# Refining a nanobody against a RelE/ParE family toxin

The site on this toxin poses a mixed chemical problem. Hydrophobic side chains on its strands lie beside loops rich in arginine, whose long carbon stem ends in a positive charge. A binder has to cover the oily surface while finding partners for the charged and polar groups around it.

The target was a type II toxin-antitoxin system RelE/ParE family toxin from an unclassified Rhizobium, possibly one domain of the full protein. All structures and outcomes here came from computation, and none from experiment.

Target sequence: MGYTLRPQAERDIIEAVKYIADHNPVAARRLRIDLLETMRRLGDMPMLGRHRDGTAEDLRSFPEGSYLIFYRVVKDGVAIIRVLHAARDWSNAMREPRY

Starting nanobody (VHH): QVQLQESGGGLEQPGGSLRLSCATSGVISDYLLRGWYRQAPGKQRELVATFIEDPTIKYADFVEGRFTISRDNAKNTVYLQMNGLRPEDTAVYYCHAGLLNPAPISIANYWGQGTQVTVSS

Co-folded model of the target and the binder:
């Protein structure tokens, strides 16, 4: 009935919010609110996200806006593992996009 | 491992339409992302439309309802229907797939070679 953030997920959220905040602080605050609200929903309904077969643990994912939240079901809720931008992982392709 | 092949680009008039196709070869996978990006000369590559964990869809703001992404899973093909074309839509359009890399958790990105779309004025 709740959620915890693994250290990397905390960093992911901070970076996501910071990426936007210099250019659109209203959108940055909205993103933080939306992410936290969605994580609460996952804590209340751990089976809401899509199960990711073939992983060593029961990994699940759930989209929020342009982000994917990766988490595991634990005894009293969920553990949030990563929060990754669905469109911004372009650094593997040449350079980072700006938005 | 995953190969993407675009088709359907070309020259069109303003207000015209084009339908892009992207065939995926390889073993059918549990995709995180499947979609379209574009790059105009001198600009960064930018999102046009993508499935995020099908059936969730995200469109870039500049699409303004003019483009529609769709898929045919039996053919492993993703489409972009482009209507109301404008000169500013001129770009190379790239097909994209994002797969889960489970250790460490990340998105592994795959790109097609691109198809040119040119909208004359």
């Amino acid at each position: 009935m709740g959620y915890t953030l693994r250290p990397q997920a905390e960093r992911d959220i901070i970076e996501a919010v910071k990426y936007i905040a210099d250019h659109n602080p209203v959108a940055a605050r909205r993103l933080r609110i939306d992410l936290l609200e969605t994580m609460r929903r996952l804590g209340d309904m751990p089976m809401l996200g899509r199960h990711r077969d073939g992983t060593a643990e029961d990994l699940r994912s759930f989209p929020e806006g342009s982000y994917l939240i990766f988490y595991r079901v634990v005894k009293d809720g969920v553990a949030i593992i990563r929060v990754l931008h669905a469109a911004r992982d372009w650094s593997n392709a040449m350079r980072e996009p700006r938005y | 491992q995953v190969q993407l092949q675009e088709s359907g680009g070309g020259l069109e008039q303003p207000g015209g339409s084009l339908r892009l196709s992207c065939a995926t070869s390889g073993v059918i996978s549990d995709y995180l992302l499947r979609g379209w990006y574009r790059q105009a000369p001198g600009k960064q590559r930018e999102l046009v439309a993508t499935f995020i964990e099908d059936p969730t869809i995200k469109y870039a703001d500049f699409v303004e309802g003019r483009f529609t992404i769709s898929r045919d899973n039996a053919k492993n093909t993703v489409y972009l229907q482009m209507n109301g074309l404008r000169p500013e839509d001129t770009a190379v359009y790239y097909c994209h797939a994002g797969l889960l890399n489970p250790a460490p958790i990340s998105i592994a990105n795959y790109w097609g070679q691109g198809t040119q779309v040119t909208v004359s004025s």

Residues are numbered sequentially along each chain, not by an antibody scheme. Every swap was made in the binder, and each trial was built on and compared with the incumbent, the best design so far.

## CDR1 and the loop around target R52

Trial 1 made D30N+L32V+P55I+A108L. In CDR1, D30 formed a salt bridge with target R52, and L32 lay against target R52, L68 and F70. P55 in CDR2 grazed target R50, while A108 in CDR3 had no steady partner. These swaps were predicted to leave a much weaker binder. No reliable pose emerged, so no individual swap could be blamed, and the starting design remained the incumbent.

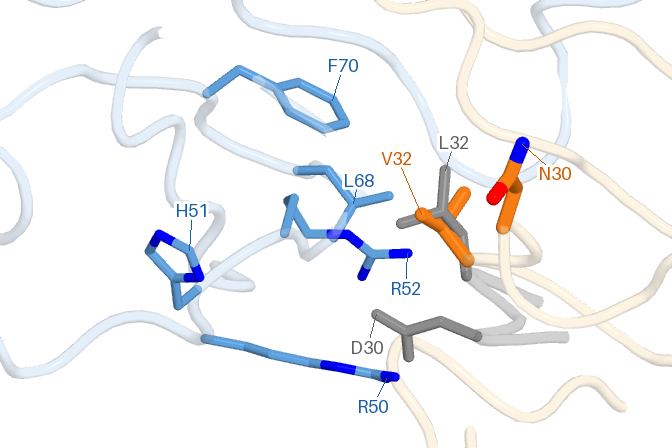
L32V and D30N near target R52, L68 and F70, with old side chains gray, new ones orange and target residues blue. Each close-up shows one of several predicted models, with close polar atoms joined by dashes; the text follows the consensus of the predictions, so the two can differ.

Trial 2 made Y31N+I52D+I107F+N109L. I52 in CDR2 rested on target S66, L68 and A86, and I107 in CDR3 on target L84. Y31 only brushed target R52, and N109 was free. Grafting these onto the incumbent greatly loosened its predicted grip, leaving no trustworthy pose. Burying an aspartate against leucine and alanine was one plausible cost.

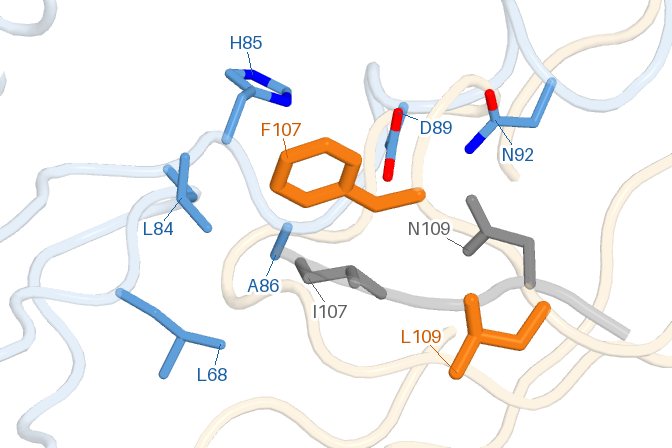
I107F and N109L overlaid on the earlier pose, near target L84, H85 and A86.

Trial 3 made D30Y+L32E+K58H+N109K, altering the CDR1 contacts with target R52, the free position 109, and K58, which hydrogen-bonded to target S66. Predicted affinity fell steeply, and the model found no convincing placement. Glutamate at 32 may have been a poor neighbor for target L68 and F70.

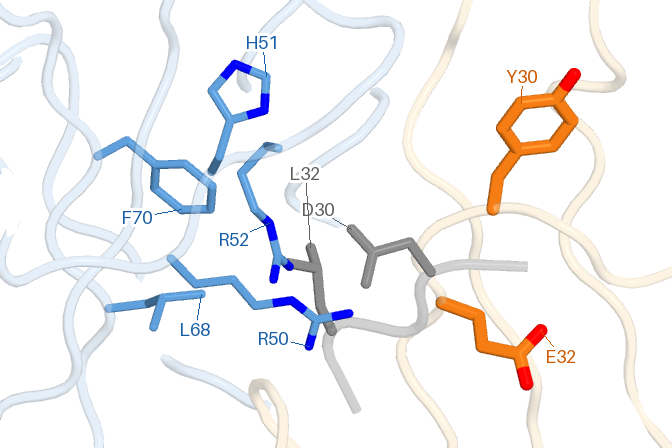
D30Y and L32E near target R52, L68 and F70.

Trial 4 made D30Y+Y31E, replacing the acid paired with target R52 and putting an acid at the lightly touching position next door. The pair was expected to leave a far weaker binder. With no dependable pose, it was unclear whether the bulky tyrosine or the relocated charge was responsible.

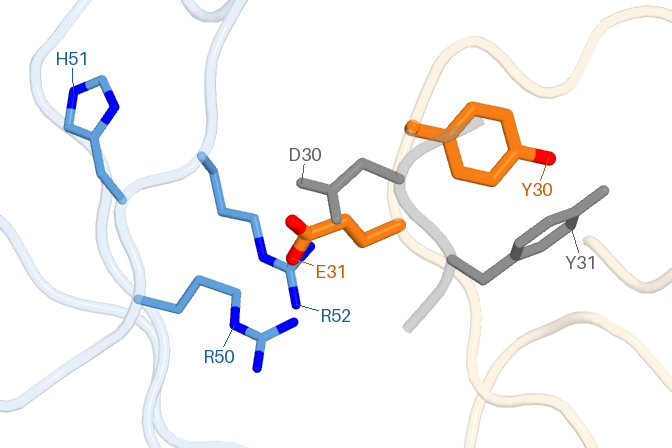
D30Y and Y31E overlaid on the earlier pose, near target R50, H51 and R52.

## CDR2 and the face of the strands

Trial 5 made L33E+P55L+K58I+L99A. L33 in CDR1 touched target A86, P55 skimmed target R50, K58 bonded to target S66, and L99 in CDR3 had no regular contact. The modelled grip loosened, and the binder took a different pose. E33 now lay on target T55 and A56, hydrogen-bonding to the latter's backbone, while L55 met target R6 and I58 met target E57. A99 stayed free. A charge at 33 may have suited the original nonpolar spot poorly.

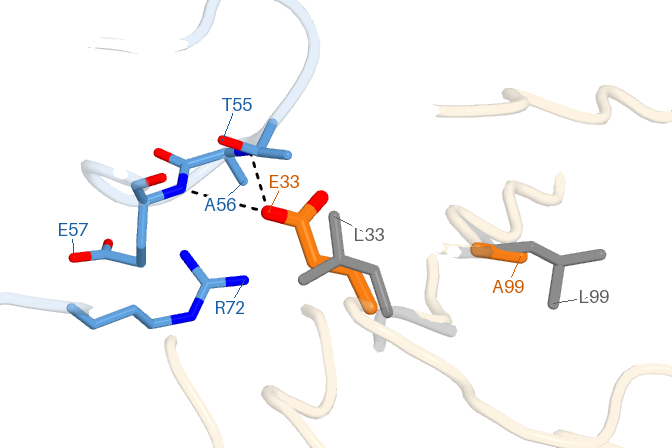
L33E and L99A, with the old binder overlaid on the new pose, near target T55, A56 and E57.

Trial 6 made L32I+I52L+D54T+T56I. L32 and I52 both leaned on target L68, while D54 and T56 in CDR2 made glancing contact with target R50 and P63, respectively. Computed affinity decreased sharply, without a credible pose. Leucine and isoleucine share a formula but branch differently, so even these exchanges could have disturbed the fit.

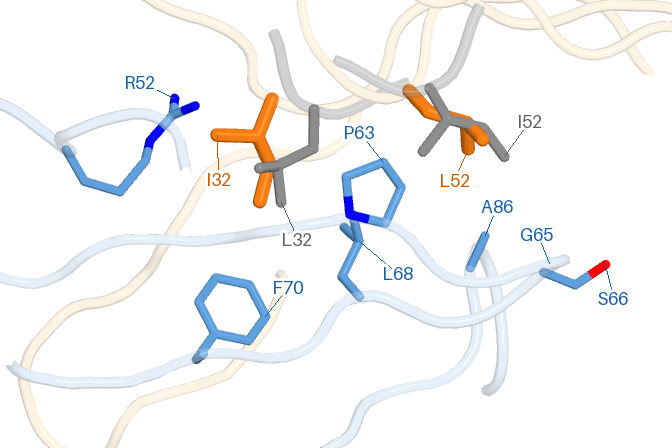
I52L and L32I near target S66, L68, F70 and A86.

Trial 7 made D30E+N109K, lengthening the acid that paired with target R52 and charging an unengaged CDR3 position. The variant was predicted to be a much weaker binder and could not be placed with confidence. An added lysine may have been unwelcome at a site already rich in positive charge.

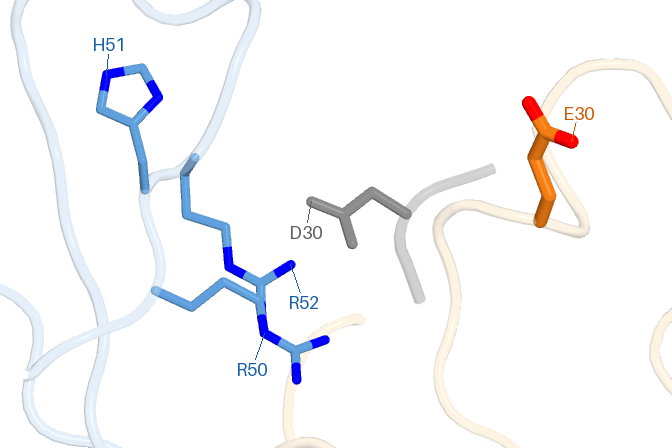
D30E overlaid on the earlier pose, near target R50, H51 and R52.

Trial 8 made L32I+E53N+P55I+N109V. E53 in CDR2 was well connected: it formed a salt bridge with target R52, hydrogen-bonded to target S61 and, through its backbone, to target R50, and lay against target S61 and L68. L32 shared that leucine, while P55 and N109 contributed little contact. The graft severely loosened the predicted grip. No settled pose was available to explain why.

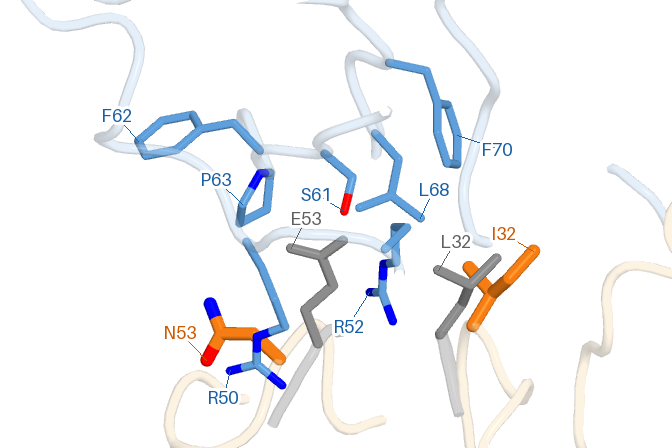
E53N and L32I overlaid on the earlier pose, near target R52, S61 and L68.

## CDR3 and the partners of target R52

Trial 9 made Y31D+L100I. Y31 lay at the fringe of target R52, and L100 in CDR3 pressed against target R52 and F70. Expected affinity dropped heavily, and the pose became uncertain. Isoleucine branches closer to the backbone and may have fitted less well, though the new aspartate could equally have been the cause.

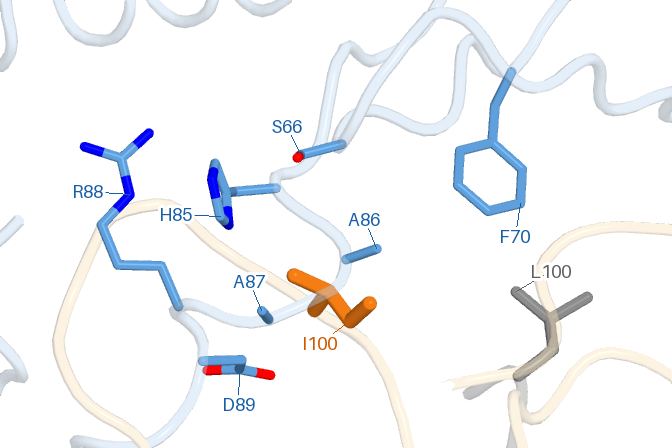
L100I overlaid on the earlier pose, with target F70, H85 and A86.

Trial 10 made E53R+K58L+L100I+S106A. E53 and L100 both engaged target R52, K58 bonded to target S66, and S106 in CDR3 brushed target L84. Swapping these in left a far weaker predicted binder with no reliable pose. Arginine at 53 would have faced another arginine, making repulsion a likely contributor.

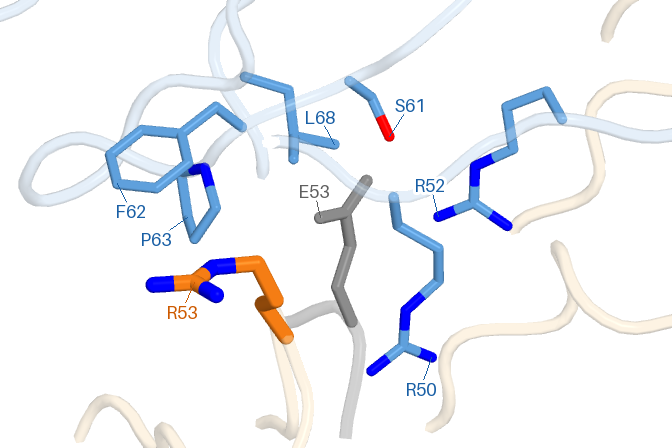
E53R overlaid on the earlier pose, near target R50, R52 and S61.

Trial 11 made E53D+S106A, shortening the acid that reached target R52 and S61 and removing a hydroxyl near target L84. The modelled grip loosened greatly. No firm pose showed the cause, but keeping a negative charge at 53 had evidently not been enough.

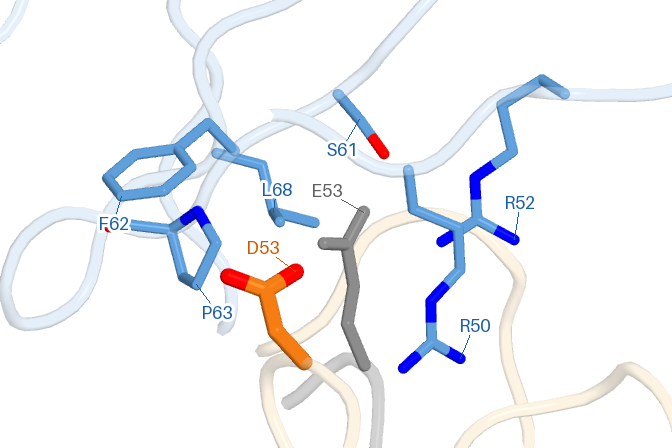
E53D overlaid on the earlier pose, near target R52, S61 and L68.

Trial 12 made D30N+Y31H+E53Y+I107A. D30 and E53 formed salt bridges with target R52, Y31 grazed it, and I107 covered target L84. Predicted affinity decreased drastically, again without a trustworthy pose. Crowding by tyrosine at 53 and lost packing at 107 were both possible reasons. The starting design was still the incumbent.

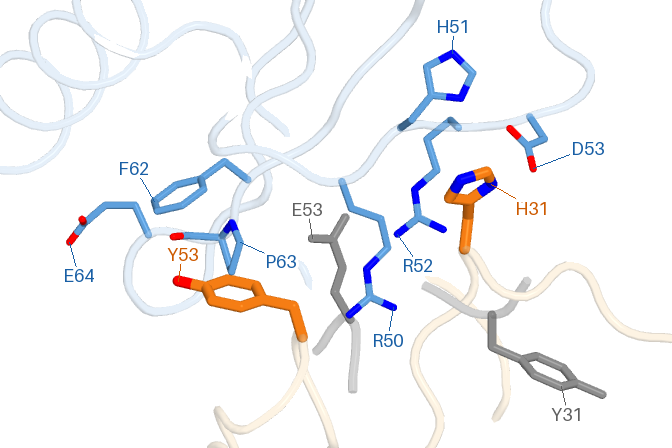
E53Y and Y31H overlaid on the earlier pose, near target R50, R52 and P63.

## The hydrophobic contacts of CDR1 and CDR3

Trial 13 made Y31I+L33I. Y31 had only slight contact with target R52, and L33 rested on target A86. The pair was predicted to leave a stronger binder, which became the incumbent. I31 remained peripheral, but I33 reached target L68 as well as A86. That wider hydrophobic contact plausibly helped, although the swaps were not separated. The gain came even though D30 lost its salt bridge to target R52.

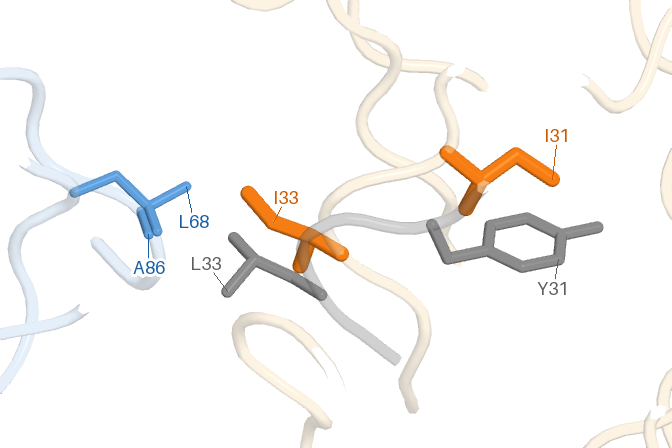
L33I and Y31I, with target L68 and A86.

Trial 14 made L32F+P102F. L32 sat against target R52, L68 and F70, and P102 in CDR3 against target T55. Grafting on both rings loosened the predicted grip, so the incumbent stood. F32 kept the same partners, F102 added target L59, and binder N109 came against target A87. These contacts did not explain the loss, though crowding or the removal of a rigid proline might have.

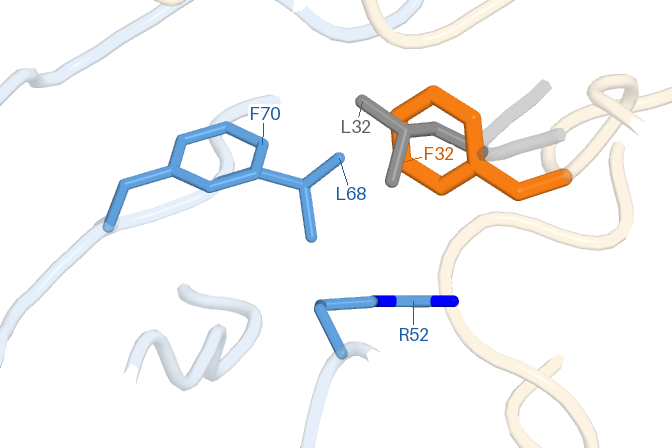
L32F near target R52, L68 and F70.

Trial 15 made D30N+N109D. In this incumbent, D30 skimmed target D53 and N109 lay on target W90. Computed affinity was roughly maintained, and neither swap was kept. N30 hydrogen-bonded to the backbone of target D53, and D109 formed a salt bridge with target R88. Exposed polar groups must shed water to pair up, which may have offset the benefit.

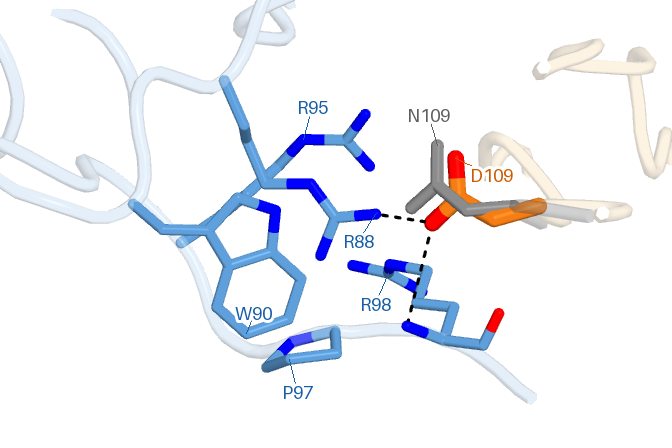
N109D near target R88 and W90.

Trial 16 made T50F+P102L+I105L+I107T. I105 nestled among target L59, F70, I81 and R82, with its backbone hydrogen-bonded to that arginine. I107 touched target L84, P102 touched target T55, and T50 in CDR2 grazed target A87. The result was a much weaker predicted binder with no convincing pose. Reshaping 105 while making 107 more polar may have undermined the hydrophobic hold of CDR3.

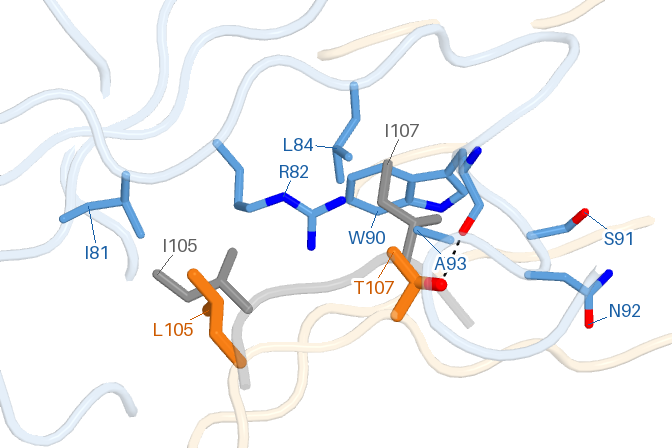
I105L and I107T near target I81, R82 and L84.

## The polar rim of the site

Trial 17 made L32V+E53N+K58L+N109D. L32 lay on target R52, L68 and F70, and E53 paired with target R52 while contacting target S61 and L68. K58 now only brushed target S66, and N109 rested on target W90. The graft improved the predicted grip, and all four swaps entered the incumbent.

V32 kept target R52 and L68. N53 hydrogen-bonded to target R52 and to both the side chain and backbone of target S61, and also reached target P63. An amide can both donate and accept hydrogen bonds, which probably suited this spot. L58 settled on target S66, and D109 formed a salt bridge with target R88, against which binder H96 and W111 also packed. The backbone of binder L47 bonded to target D89. Each swap had appeared in an earlier trial that brought no gain, so the combination or the new background seemed to matter.

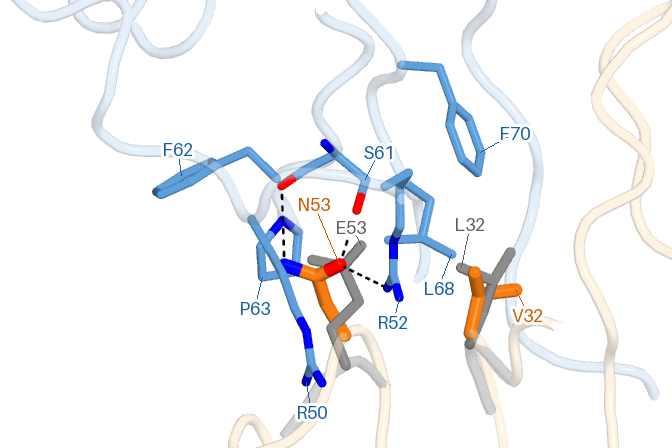
E53N and L32V near target R52, S61, P63 and L68.

Trial 18 made D30N+P55M+N101D+P104T. D30 had regained its salt bridge with target R52, while P55, N101 and P104 had no steady partners. Predicted affinity increased, and this variant took over as incumbent. N30 bonded to the backbone of target D53, M55 lay across target F62 and P63, T104 grazed target R82, and D101 stayed free. Binder I52 picked up target S66, while D54, T56 and L58 lost contacts. Methionine covering fresh hydrophobic surface was a plausible source of the gain, though it was never tested alone.

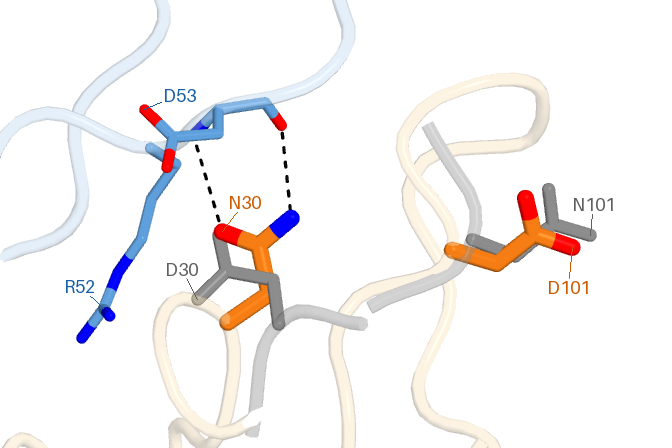
D30N and N101D, with target R52 and D53.

Trial 19 made P102V+A108L. P102 rested on target G54, and A108 had no regular contact. The swaps were predicted to leave an about equally good binder, and the incumbent stayed. V102 touched the same glycine, L108 found no partner, and binder D54 came against target R50. The new side chains apparently covered little additional surface.

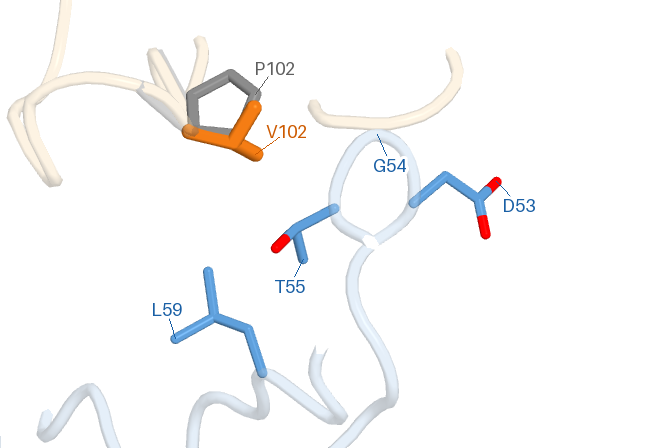
P102V near target D53, G54 and T55.

## The assembled interface

The best design came from trial 18 and carried D30N+Y31I+L32V+L33I+E53N+P55M+K58L+N101D+P104T+N109D. It was predicted to bind far better than the start, with a confidently modelled interface.

Final nanobody: QVQLQESGGGLEQPGGSLRLSCATSGVISNIVIRGWYRQAPGKQRELVATFINDMTILYADFVEGRFTISRDNAKNTVYLQMNGLRPEDTAVYYCHAGLLDPATISIADYWGQGTQVTVSS

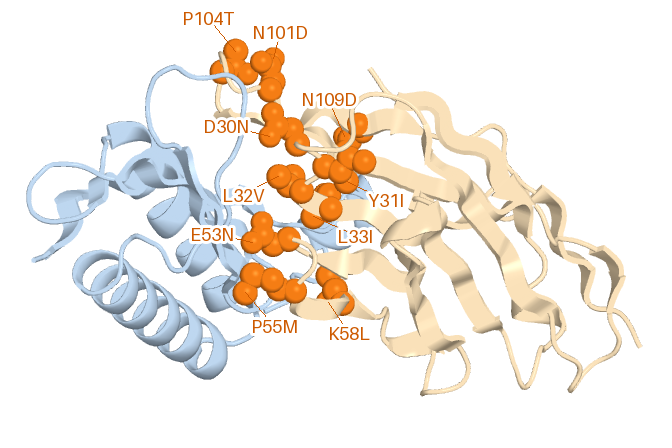
The whole final complex, with the target pale blue, the binder pale orange and side chains that differ from the start as orange spheres.

The predictions favored aliphatic side chains over the target's strands. Binder V32, I33 and I52 surrounded target L68, while V32, L100 and I105 met target F70. I105 also reached target L59, I81 and R82, I107 covered target L84, and M55 extended the contact to target F62 and P63.

Around that core, they favored well-placed polar groups: asparagine at 53 for target R52 and S61, asparagine at 30 for the backbone of target D53, and aspartate at 109 for target R88. Framework Y37 and L47 added hydrogen bonds to target R88 and D89. The starting salt bridges to target R52 proved dispensable in the model.

The predictions argued against charges at binder positions 32, 33 and 52, positive side chains at 53 and 109, and aromatic rings at 30, 32 and 53. Every variant that altered I52, L100, I105 or I107 also fared much worse. Because swaps always came in groups, these cautions rest on combinations, but they favor keeping that hydrophobic core and matching the rim to it.